# Binding the loop-and-strand-end face of a MIP18 family-like domain with a two-helix minibinder

This site asks a binder to solve three chemical problems at once. The target, a bacterial MIP18 family-like domain-containing protein, offers greasy patches (Pro56, Phe87, Trp91, Leu104, Leu106), a few charges (Glu21 and Arg101), and loops whose backbone polar groups need hydrogen-bonding partners. A good binder has to cover the first, pair with the second and satisfy the third.

Nobody has measured binding here: the structures and the outcomes are all computed predictions.

Target sequence: METCLREEHCLEVLKTCYDPELPVNIVDLGLIYACRLTKRPEGGHEVLVQMTLTAPGCPMSDQLKREVEEKLMDLSGVHRARVELVFDPPWDTSRMTEAARLQLGLM

Starting minibinder, 66 residues: PSLRQIEIDIDLIEYTRDRIIYYRRMGDSPANRASVRQKLALLRELRRALERNVREYRREMRRRHQ

Computed backbone of the complex, before any changes:
Amino acid sequence: METCLREEHCLEVLKTCYDPELPVNIVDLGLIYACRLTKRPEGGHEVLVQMTLTAPGCPMSDQLKREVEEKLMDLSGVHRARVELVFDPPWDTSRMTEAARLQLGLM
Amino acid sequence: PSLRQIEIDIDLIEYTRDRIIYYRRMGDSPANRASVRQKLALLRELRRALERNVREYRREMRRRHQ
């Protein structure tokens, strides 16, 4: 009997992905705006992540998107993972967790 | 705060300034302008943090020499 896939499992995977320009994972930077799981009639889940960037013009954005999609696909029960890059609302530093702020020396 | 933390602040400030220059040179686009705005906001926070850390470090060093 497989473990039921939950949003928390996706977030743990997302914490292993890092911003191309800052040494902090994308979850602690506050880059994840939504993570949605949809159960498929055929079995398994589709995962949609809506995320932003600390720099919308970053040339590494497609690589990050692909990394996130690939790592989510490694989770048991994920049939498809899709990342949408969104820029509204714009990212700002107030979205960072306390852990991120400590890592960057802001606290 | 340690000298190591101050060095991290300085390194991040210098890197952030270089990224601002980079995005300004990439061309005038909404994405590049947003990148500059977001990096400028971060730079302001980093500079304030550096000032606090340097001030506290100097205060600790004076206390240790009394």
């Amino acid at each position: 009997m497989e473990t039921c896939l939950r949003e928390e499992h996706c977030l743990e995977v997302l914490k292993t992905c890092y911003d191309p320009e800052l040494p902090v994972n994308i979850v602690d930077l506050g880059l994840i705006y939504a993570c949605r799981l949809t159960k498929r009639p055929e079995g398994g889940h589709e995962v949609l992540v809506q995320m932003t960037l600390t720099a919308p013009g970053c040339p590494m954005s497609d690589q990050l998107k692909r990394e996130v999609e690939e790592k989510l696909m490694d989770l048991s029960g994920v049939h498809r993972a899709r990342v949408e890059l969104v820029f509204d609302p714009p990212w700002d530093t107030s979205r960072m967790t306390e852990a991120a702020r400590l890592q960057l020396g802001l606290m | 705060p340690s000298l190591r933390q101050i060095e991290i602040d300085i390194d991040l400030i210098e890197y952030t300034r270089d990224r601002i220059i980079y995005y300004r040179r990439m061309g005038d686009s909404p994405a590049n302008r947003a990148s500059v705005r977001q990096k400028l906001a971060l730079l302001r926070e980093l500079r304030r943090a550096l000032e606090r850390n340097v001030r506290e470090y100097r205060r600790e060093m004076r206390r240790r020499h009394q």

Two binder helices make the interface. In the starting model, helix 1 reaches Glu21 through Tyr15, Arg19 and Tyr23, while helix 2 runs from Pro56 past Thr93 to Leu106. Each variant below was compared with the incumbent, the best design up to that point. All replacements are in the binder.

## Y23H/N32S/Q38I

In the incumbent, Tyr23 hydrogen-bonded to target Glu21 and packed against Glu21, Ala55, Gly57 and Cys58. Asn32 only grazed Gly57. Gln38 hydrogen-bonded to the backbone of Leu53 and Thr54 and lay on Pro56 and Trp91.

Predicted affinity was much lower, so the incumbent stayed. His23 kept the Glu21 hydrogen bond but otherwise touched only Cys58, Ser32 had no lasting contact, and Ile38 met Thr54 and Trp91. Binder Ala34 also lost Pro56. A likely contributor is that isoleucine's side chain cannot hydrogen-bond, leaving the loop backbone unpartnered, though three changes share the blame.

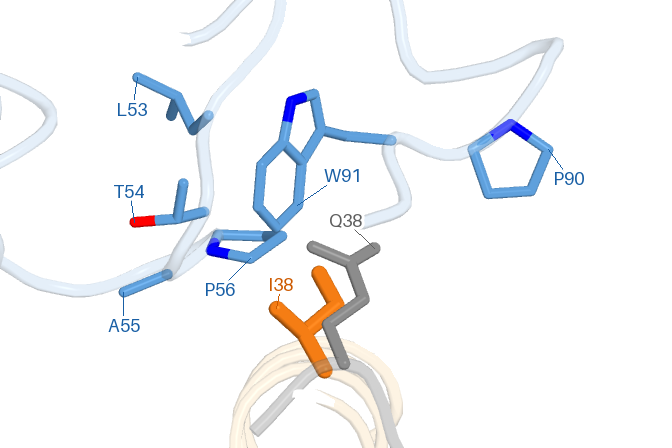
Close-up of Q38I near target Leu53, Thr54, Pro56 and Trp91, with the old side chain in gray, the new one in orange and the target residues in blue. Dashes in these pictures mark polar contacts in a single prediction; the text goes by what most predictions agree on, which may be fewer bonds.

## R19L/S35K

Arg19 formed a salt bridge with target Glu21. Ser35, on helix 2, packed on Ala55 and hydrogen-bonded to the backbone of Gly57.

This variant was expected to hurt badly, and the incumbent was kept. The model gave no trustworthy placement, so there are no new contacts to read. Leucine cannot pair with Glu21's charge, and lysine is far bulkier than serine; either could plausibly be at fault.

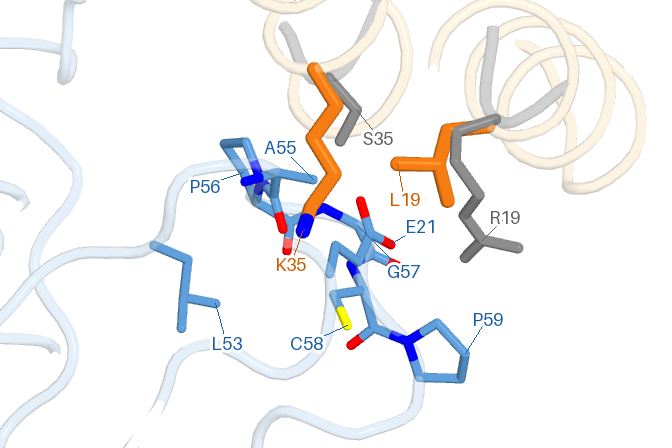
Close-up of R19L and S35K laid onto the earlier design's pose, near target Glu21, Ala55 and Gly57.

## A31Q/K39F

Ala31 sat against target Pro56, and Lys39 made a salt bridge with Glu21.

Predicted affinity was essentially unchanged, and the incumbent was retained. Gln31 still touched Pro56. Phe39 lay against Glu21 and Ala55, while binder Tyr15 gained hydrogen bonds to Glu21's side chain and backbone, and Arg19 stopped packing on Glu21. Perhaps these new contacts made up for the lost lysine charge.

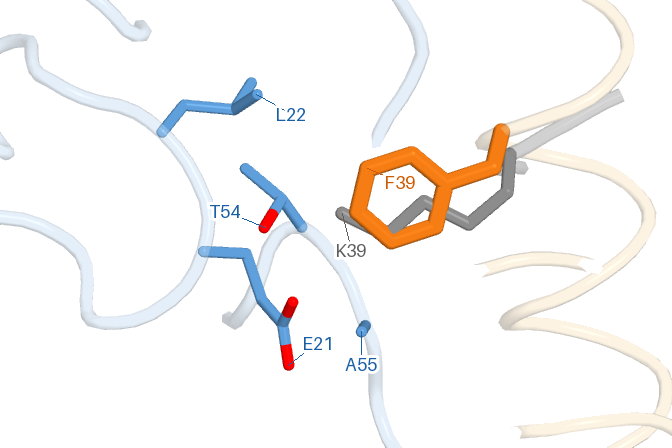
Close-up of K39F near target Glu21, Leu22, Thr54 and Ala55.

## L12I/S35N

Leu12, on helix 1, packed on target Leu104. Ser35 again was the residue on Ala55 and the Gly57 backbone.

Predicted affinity fell a long way, and the incumbent held. The variant's pose was too uncertain to interpret. Both replacements look mild on paper: isoleucine is as greasy as leucine, and asparagine is polar like serine. Asparagine's extra size may matter beside Ala55, but the pair cannot be separated.

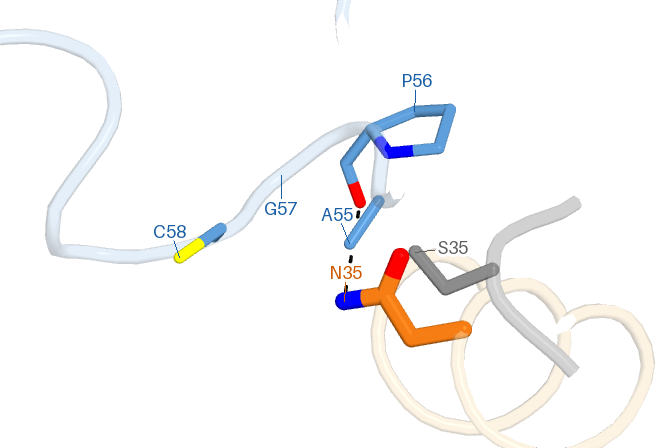
Close-up of S35N near target Ala55, Pro56, Gly57 and Cys58.

## Y22K/L42M

Tyr22 packed on target Pro59, and Leu42 covered Leu22 and Thr93.

The variant was expected to hurt, though less drastically than some, and was not carried forward. Lys22 found no steady partner, and Met42 kept only Thr93. Elsewhere, Gln38 lost its hydrogen bonds to the backbone of Leu53 and Thr54 while packing on Thr54, Arg19 no longer packed on Glu21, and Tyr15 gained a hydrogen bond to the Glu21 backbone. Trading an aromatic ring for a charged chain beside a proline probably cost contact.

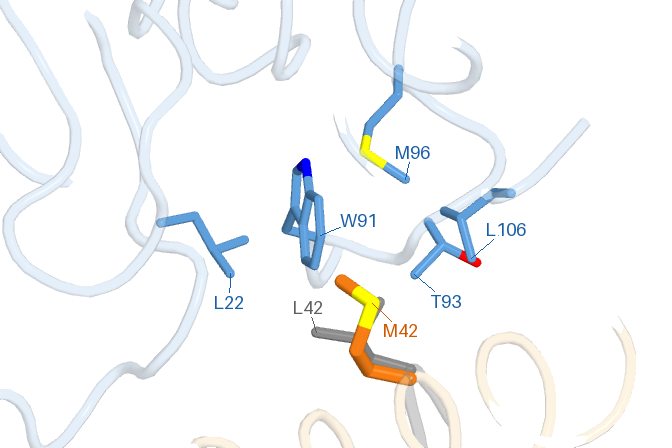
Close-up of L42M near target Leu22, Trp91, Thr93 and Leu106.

## M26Y/S35V

Met26, near the end of helix 1, merely brushed target Gly57. Ser35 kept its contacts with Ala55 and the Gly57 backbone.

A large drop in predicted affinity followed, leaving the incumbent in place. No dependable pose came with it. Valine is close to serine in size but has no hydroxyl, so losing the hydrogen bond to Gly57 is a reasonable suspect; the bulkier Tyr26 is another.

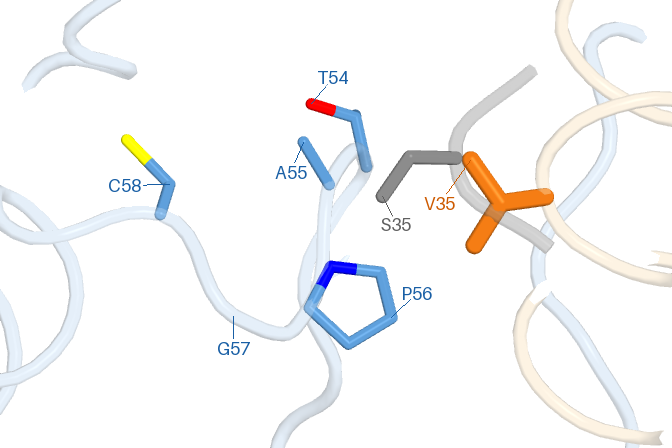
Close-up of S35V near target Thr54, Ala55, Pro56 and Gly57.

## L12Y/A34E/A49V

Leu12 packed on target Leu104, Ala34 on Pro56, and Ala49 on Leu106. All three were small or medium greasy contacts.

Predicted affinity was far lower, and the incumbent survived. The modelled pose could not be relied on. Each replacement adds bulk, and Glu34 also brings a charge to a greasy proline, so crowding is a fair guess, without showing which position mattered most.

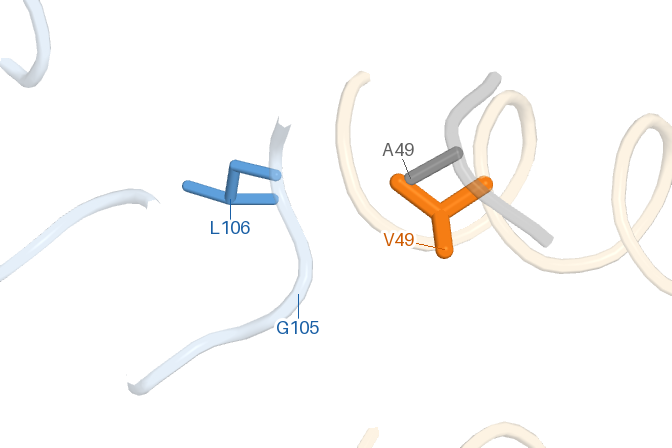
Close-up of A49V near target Gly105 and Leu106.

## S35L/Q38W

Ser35 contacted target Ala55 and the Gly57 backbone; Gln38 contacted the backbone of Leu53 and Thr54, plus Pro56 and Trp91.

Together these were expected to hurt severely, and the incumbent stayed. The new contacts could not be modelled with confidence. Leucine cannot hydrogen-bond through its side chain, and tryptophan is much larger than glutamine, so the pair probably gave up backbone hydrogen bonds while adding bulk.

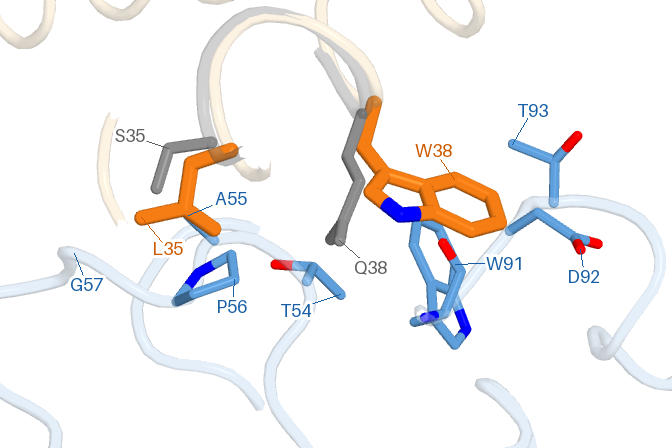
Close-up of S35L and Q38W laid onto the earlier design's pose, near target Ala55, Gly57 and Trp91.

## K39L/L42Y

Lys39 held its salt bridge with target Glu21, and Leu42 packed on Leu22 and Thr93.

The prediction was again much weaker binding, so neither replacement was kept. The variant had no reliable pose. Leu39 removes a positive charge facing Glu21, but K39F, paired with A31Q, had removed the same charge at little predicted cost. That makes the larger Tyr42 a somewhat stronger suspect, not a proven one.

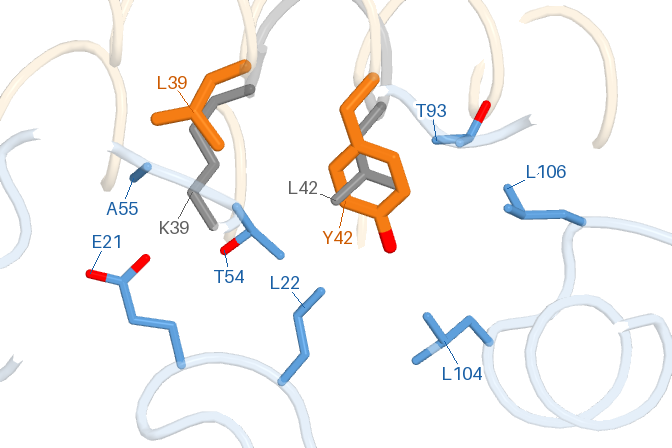
Close-up of K39L and L42Y near target Glu21, Leu22, Thr93 and Leu106.

## R19S/E45I

Arg19 paired with target Glu21. Glu45, on helix 2, hydrogen-bonded to Thr93 and formed a salt bridge with Arg101.

Predicted affinity dropped sharply, and the incumbent remained. Ser19 had no steady contact, while Ile45 turned to Leu22, Thr54 and Trp91. Tyr23 stopped packing on Glu21, Ala31 lost Pro56, and Gln38 lost its hydrogen bond to the Leu53 backbone. Both charge pairs were gone, which the new greasy contacts probably could not repay.

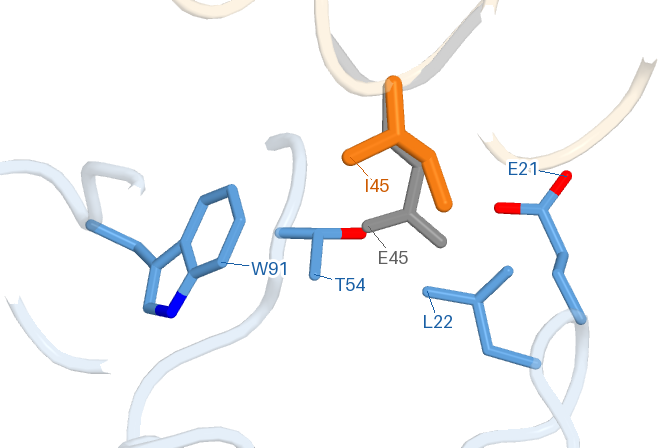
Close-up of E45I near target Glu21, Leu22, Thr54 and Trp91, with the old binder laid onto the new pose.

## R19K/E45R

The same two charged positions changed again: Arg19, opposite target Glu21, and Glu45, opposite Arg101 and Thr93.

The variant was expected to be far weaker, and the incumbent was not displaced. Its pose was unreliable. Lys19 keeps its positive charge, whereas Arg45 puts a positive charge where a negative one had faced Arg101. Repulsion there is the simplest explanation.

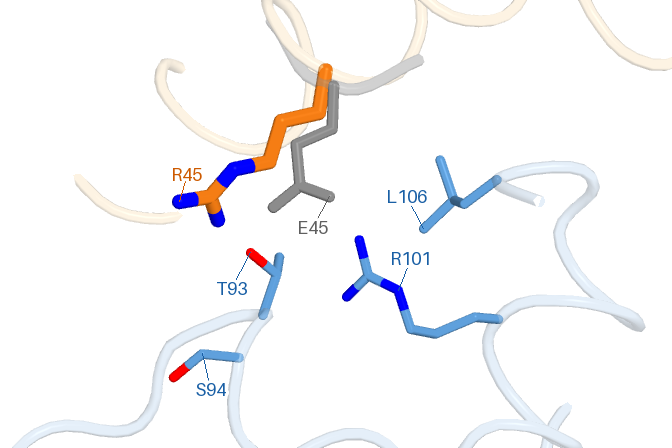
Close-up of E45R laid onto the earlier design's pose, near target Thr93, Arg101 and Leu106.

## Q5Y/A31L

Gln5, near the start of helix 1, hardly met target Gly105. Ala31 packed on Pro56.

Predicted affinity was higher, and this variant became the new incumbent, carrying both replacements forward. Tyr5 packed on Leu102, and Leu31 reached Phe87 as well as Pro56. Binder Ile8 also gained Leu104, and Asn53 a hydrogen bond to the Gly105 backbone. Larger greasy surface at both ends of the interface likely helped, though the two shares are unknown.

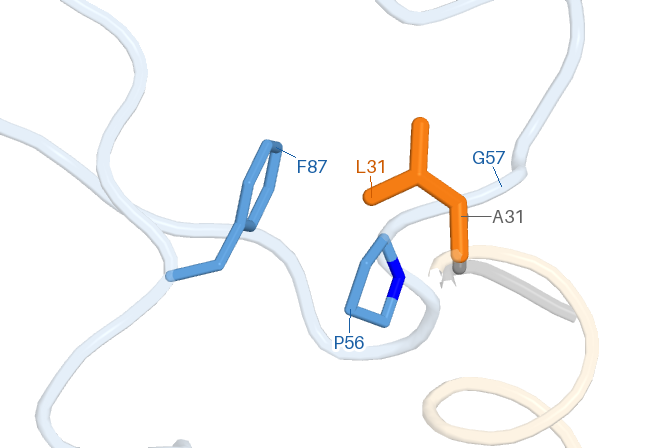
Close-up of A31L near target Pro56, Gly57 and Phe87.

## D9I/E45F

In the new incumbent, Asp9 lay against target Gly105, and Glu45 packed on Thr93 and paired with Arg101.

This variant was expected to hurt, and the incumbent was kept. Ile9 moved to Leu106, Phe45 packed on Thr93 and Leu106, and Leu12 picked up Pro23, but Tyr5 lost Leu102. Loss of the negative charge facing Arg101 may have outweighed the added greasy contact.

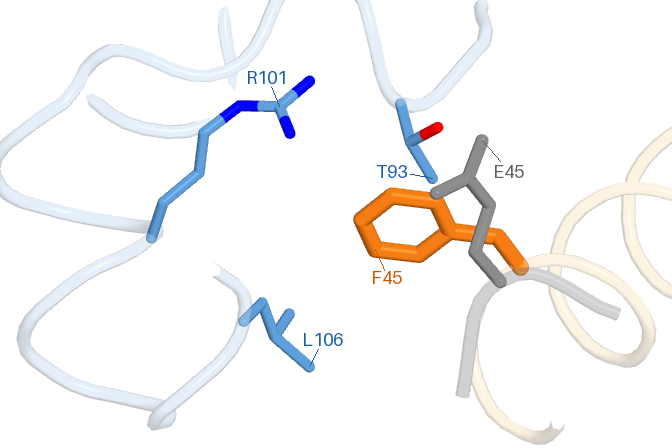
Close-up of E45F near target Thr93, Arg101 and Leu106.

## L31Y/A49G

Leu31 packed on target Pro56 and Phe87, and Ala49 on Leu106.

Predicted affinity was much lower, so Leu31 and Ala49 stayed. No usable pose was available. Glycine removes the small side chain that met Leu106 and tends to loosen helices; tyrosine is larger and more polar than leucine. Either might explain the drop.

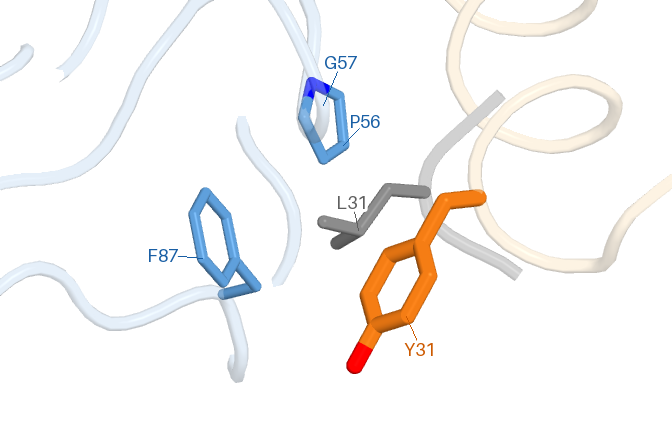
Close-up of L31Y near target Pro56, Gly57 and Phe87.

## D9T/A34Q

Asp9 packed on target Gly105, and Ala34 on Pro56.

The variant was expected to help, and it replaced the incumbent with both changes included. Thr9 hydrogen-bonded to the Gly105 backbone, and Gln34 to the backbone of Phe87 while still touching Pro56. Tyr5 gained hydrogen bonds to the backbone of Leu102, Leu106 and Met107, whereas Asn53 lost its one to Gly105. The net gain in backbone hydrogen bonds is the likely benefit.

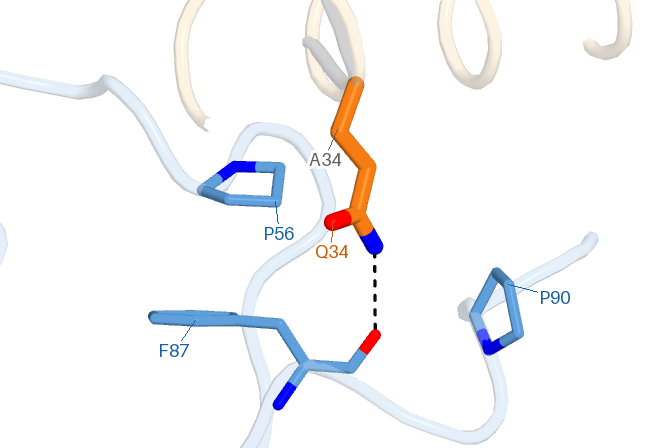
Close-up of A34Q near target Pro56, Phe87 and Pro90.

## Y15H/L31A

Tyr15 packed on target Glu21, and Leu31 on Pro56 and Phe87.

There was no real change in predicted affinity, and the incumbent was retained. His15 hydrogen-bonded to the Glu21 backbone, while Ala31 kept only Pro56. Thr9 gained packing on Gly105, but Gln34 lost its hydrogen bond to the Phe87 backbone. Gains and losses may simply have balanced.

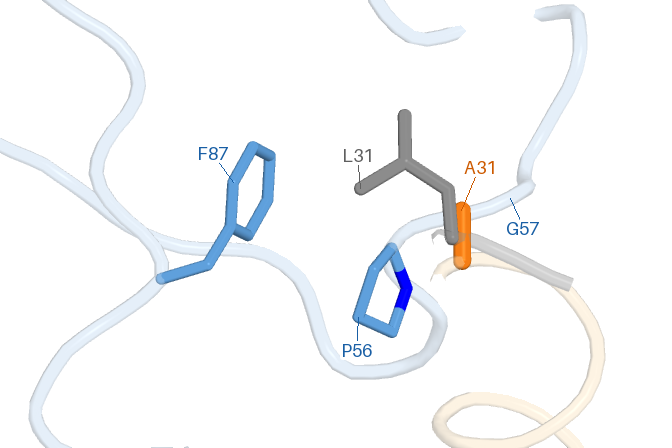
Close-up of L31A near target Pro56, Gly57 and Phe87.

## E45D/R48A/E51R

Glu45 packed on target Thr93. Arg48 and Glu51, also on helix 2, had no steady target contact.

Predicted affinity was higher, and all three replacements entered the new incumbent. Asp45 hydrogen-bonded to Thr93, and Thr9 gained packing on Gly105. Positions 48 and 51 still touched nothing steadily. The new hydrogen bond may have contributed, but the contacts do not explain what the other two did.

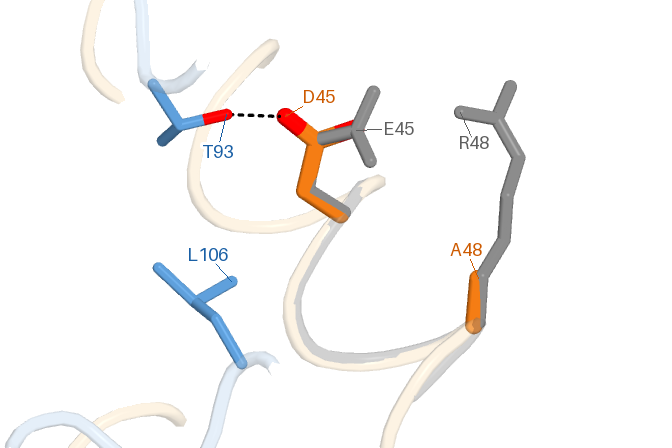
Close-up of E45D and R48A near target Thr93 and Leu106.

## Y5F/R19I

Tyr5 hydrogen-bonded to the backbone of target Leu102, Leu106 and Met107 and packed on Leu102 and Gly105. Arg19 held its salt bridge with Glu21.

Predicted affinity was far lower, and the incumbent stood. Phe5 scarcely met Leu102, and Ile19 packed on Glu21 without a charge pair. Ile8 lost Leu104 and Thr9 lost Gly105, although Lys39 gained contacts with Thr54. Phenylalanine lacks tyrosine's hydroxyl, which fits the lost hydrogen bonds; R19I clouds how much that mattered.

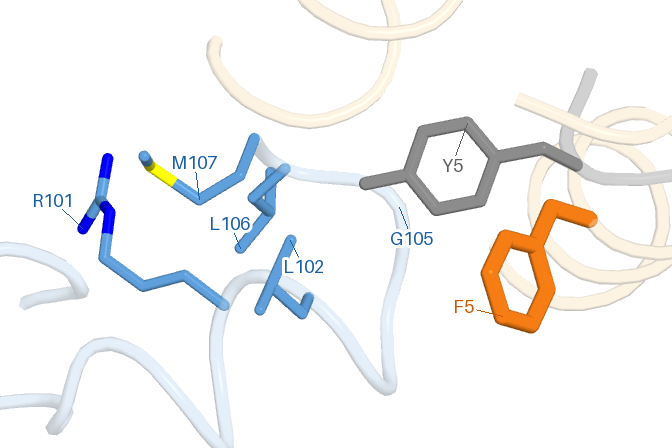
Close-up of Y5F near target Leu102, Gly105, Leu106 and Met107.

## The best design overall

The E45D/R48A/E51R variant finished as the best design, with Q5Y, A31L, D9T and A34Q also on board. Its predicted affinity is much higher than the starting design's.

Final sequence: PSLRYIEITIDLIEYTRDRIIYYRRMGDSPLNRQSVRQKLALLRDLRAALRRNVREYRREMRRRHQ

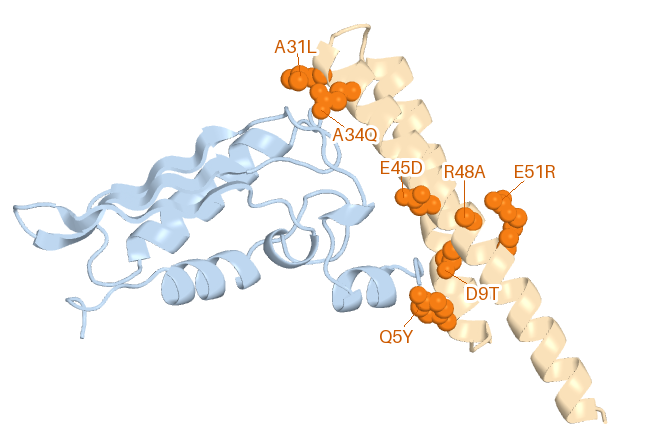
The whole final complex, with the target in pale blue, the binder in pale orange, and the side chains that differ from the start as orange spheres.

## What this target wants from a binder

Around target residues 102 to 107, the predictions favor a tyrosine at binder position 5 and a small polar threonine at 9, both able to hydrogen-bond to the loop backbone. Greasy Leu12 and small Ala49 cover Leu104 and Leu106; every variant that changed either did much worse, always alongside another replacement.

Near Glu21, they favor Arg19. Leucine, serine, lysine and isoleucine all appeared in much weaker variants, again never alone, so even keeping the positive charge did not rescue R19K/E45R. Position 39 looks more forgiving, since phenylalanine was tolerated in one pairing.

At the central loop, Ser35 and Gln38 are best left alone in these predictions. Larger or greasy side chains at 35, and isoleucine or tryptophan at 38, came only with large losses. Gln34 can touch Pro56 and reach the Phe87 backbone. Position 31 accepts alanine, glutamine or leucine, with leucine part of a gain and tyrosine part of a large loss.

Facing Thr93 and Arg101, position 45 seems to need a short acidic side chain: aspartate came with a gain, while isoleucine, phenylalanine and arginine came with losses. Leucine remains the favored choice at 42. Above all, the predictions advise against trading away charge pairs or backbone hydrogen bonds merely to add greasy bulk.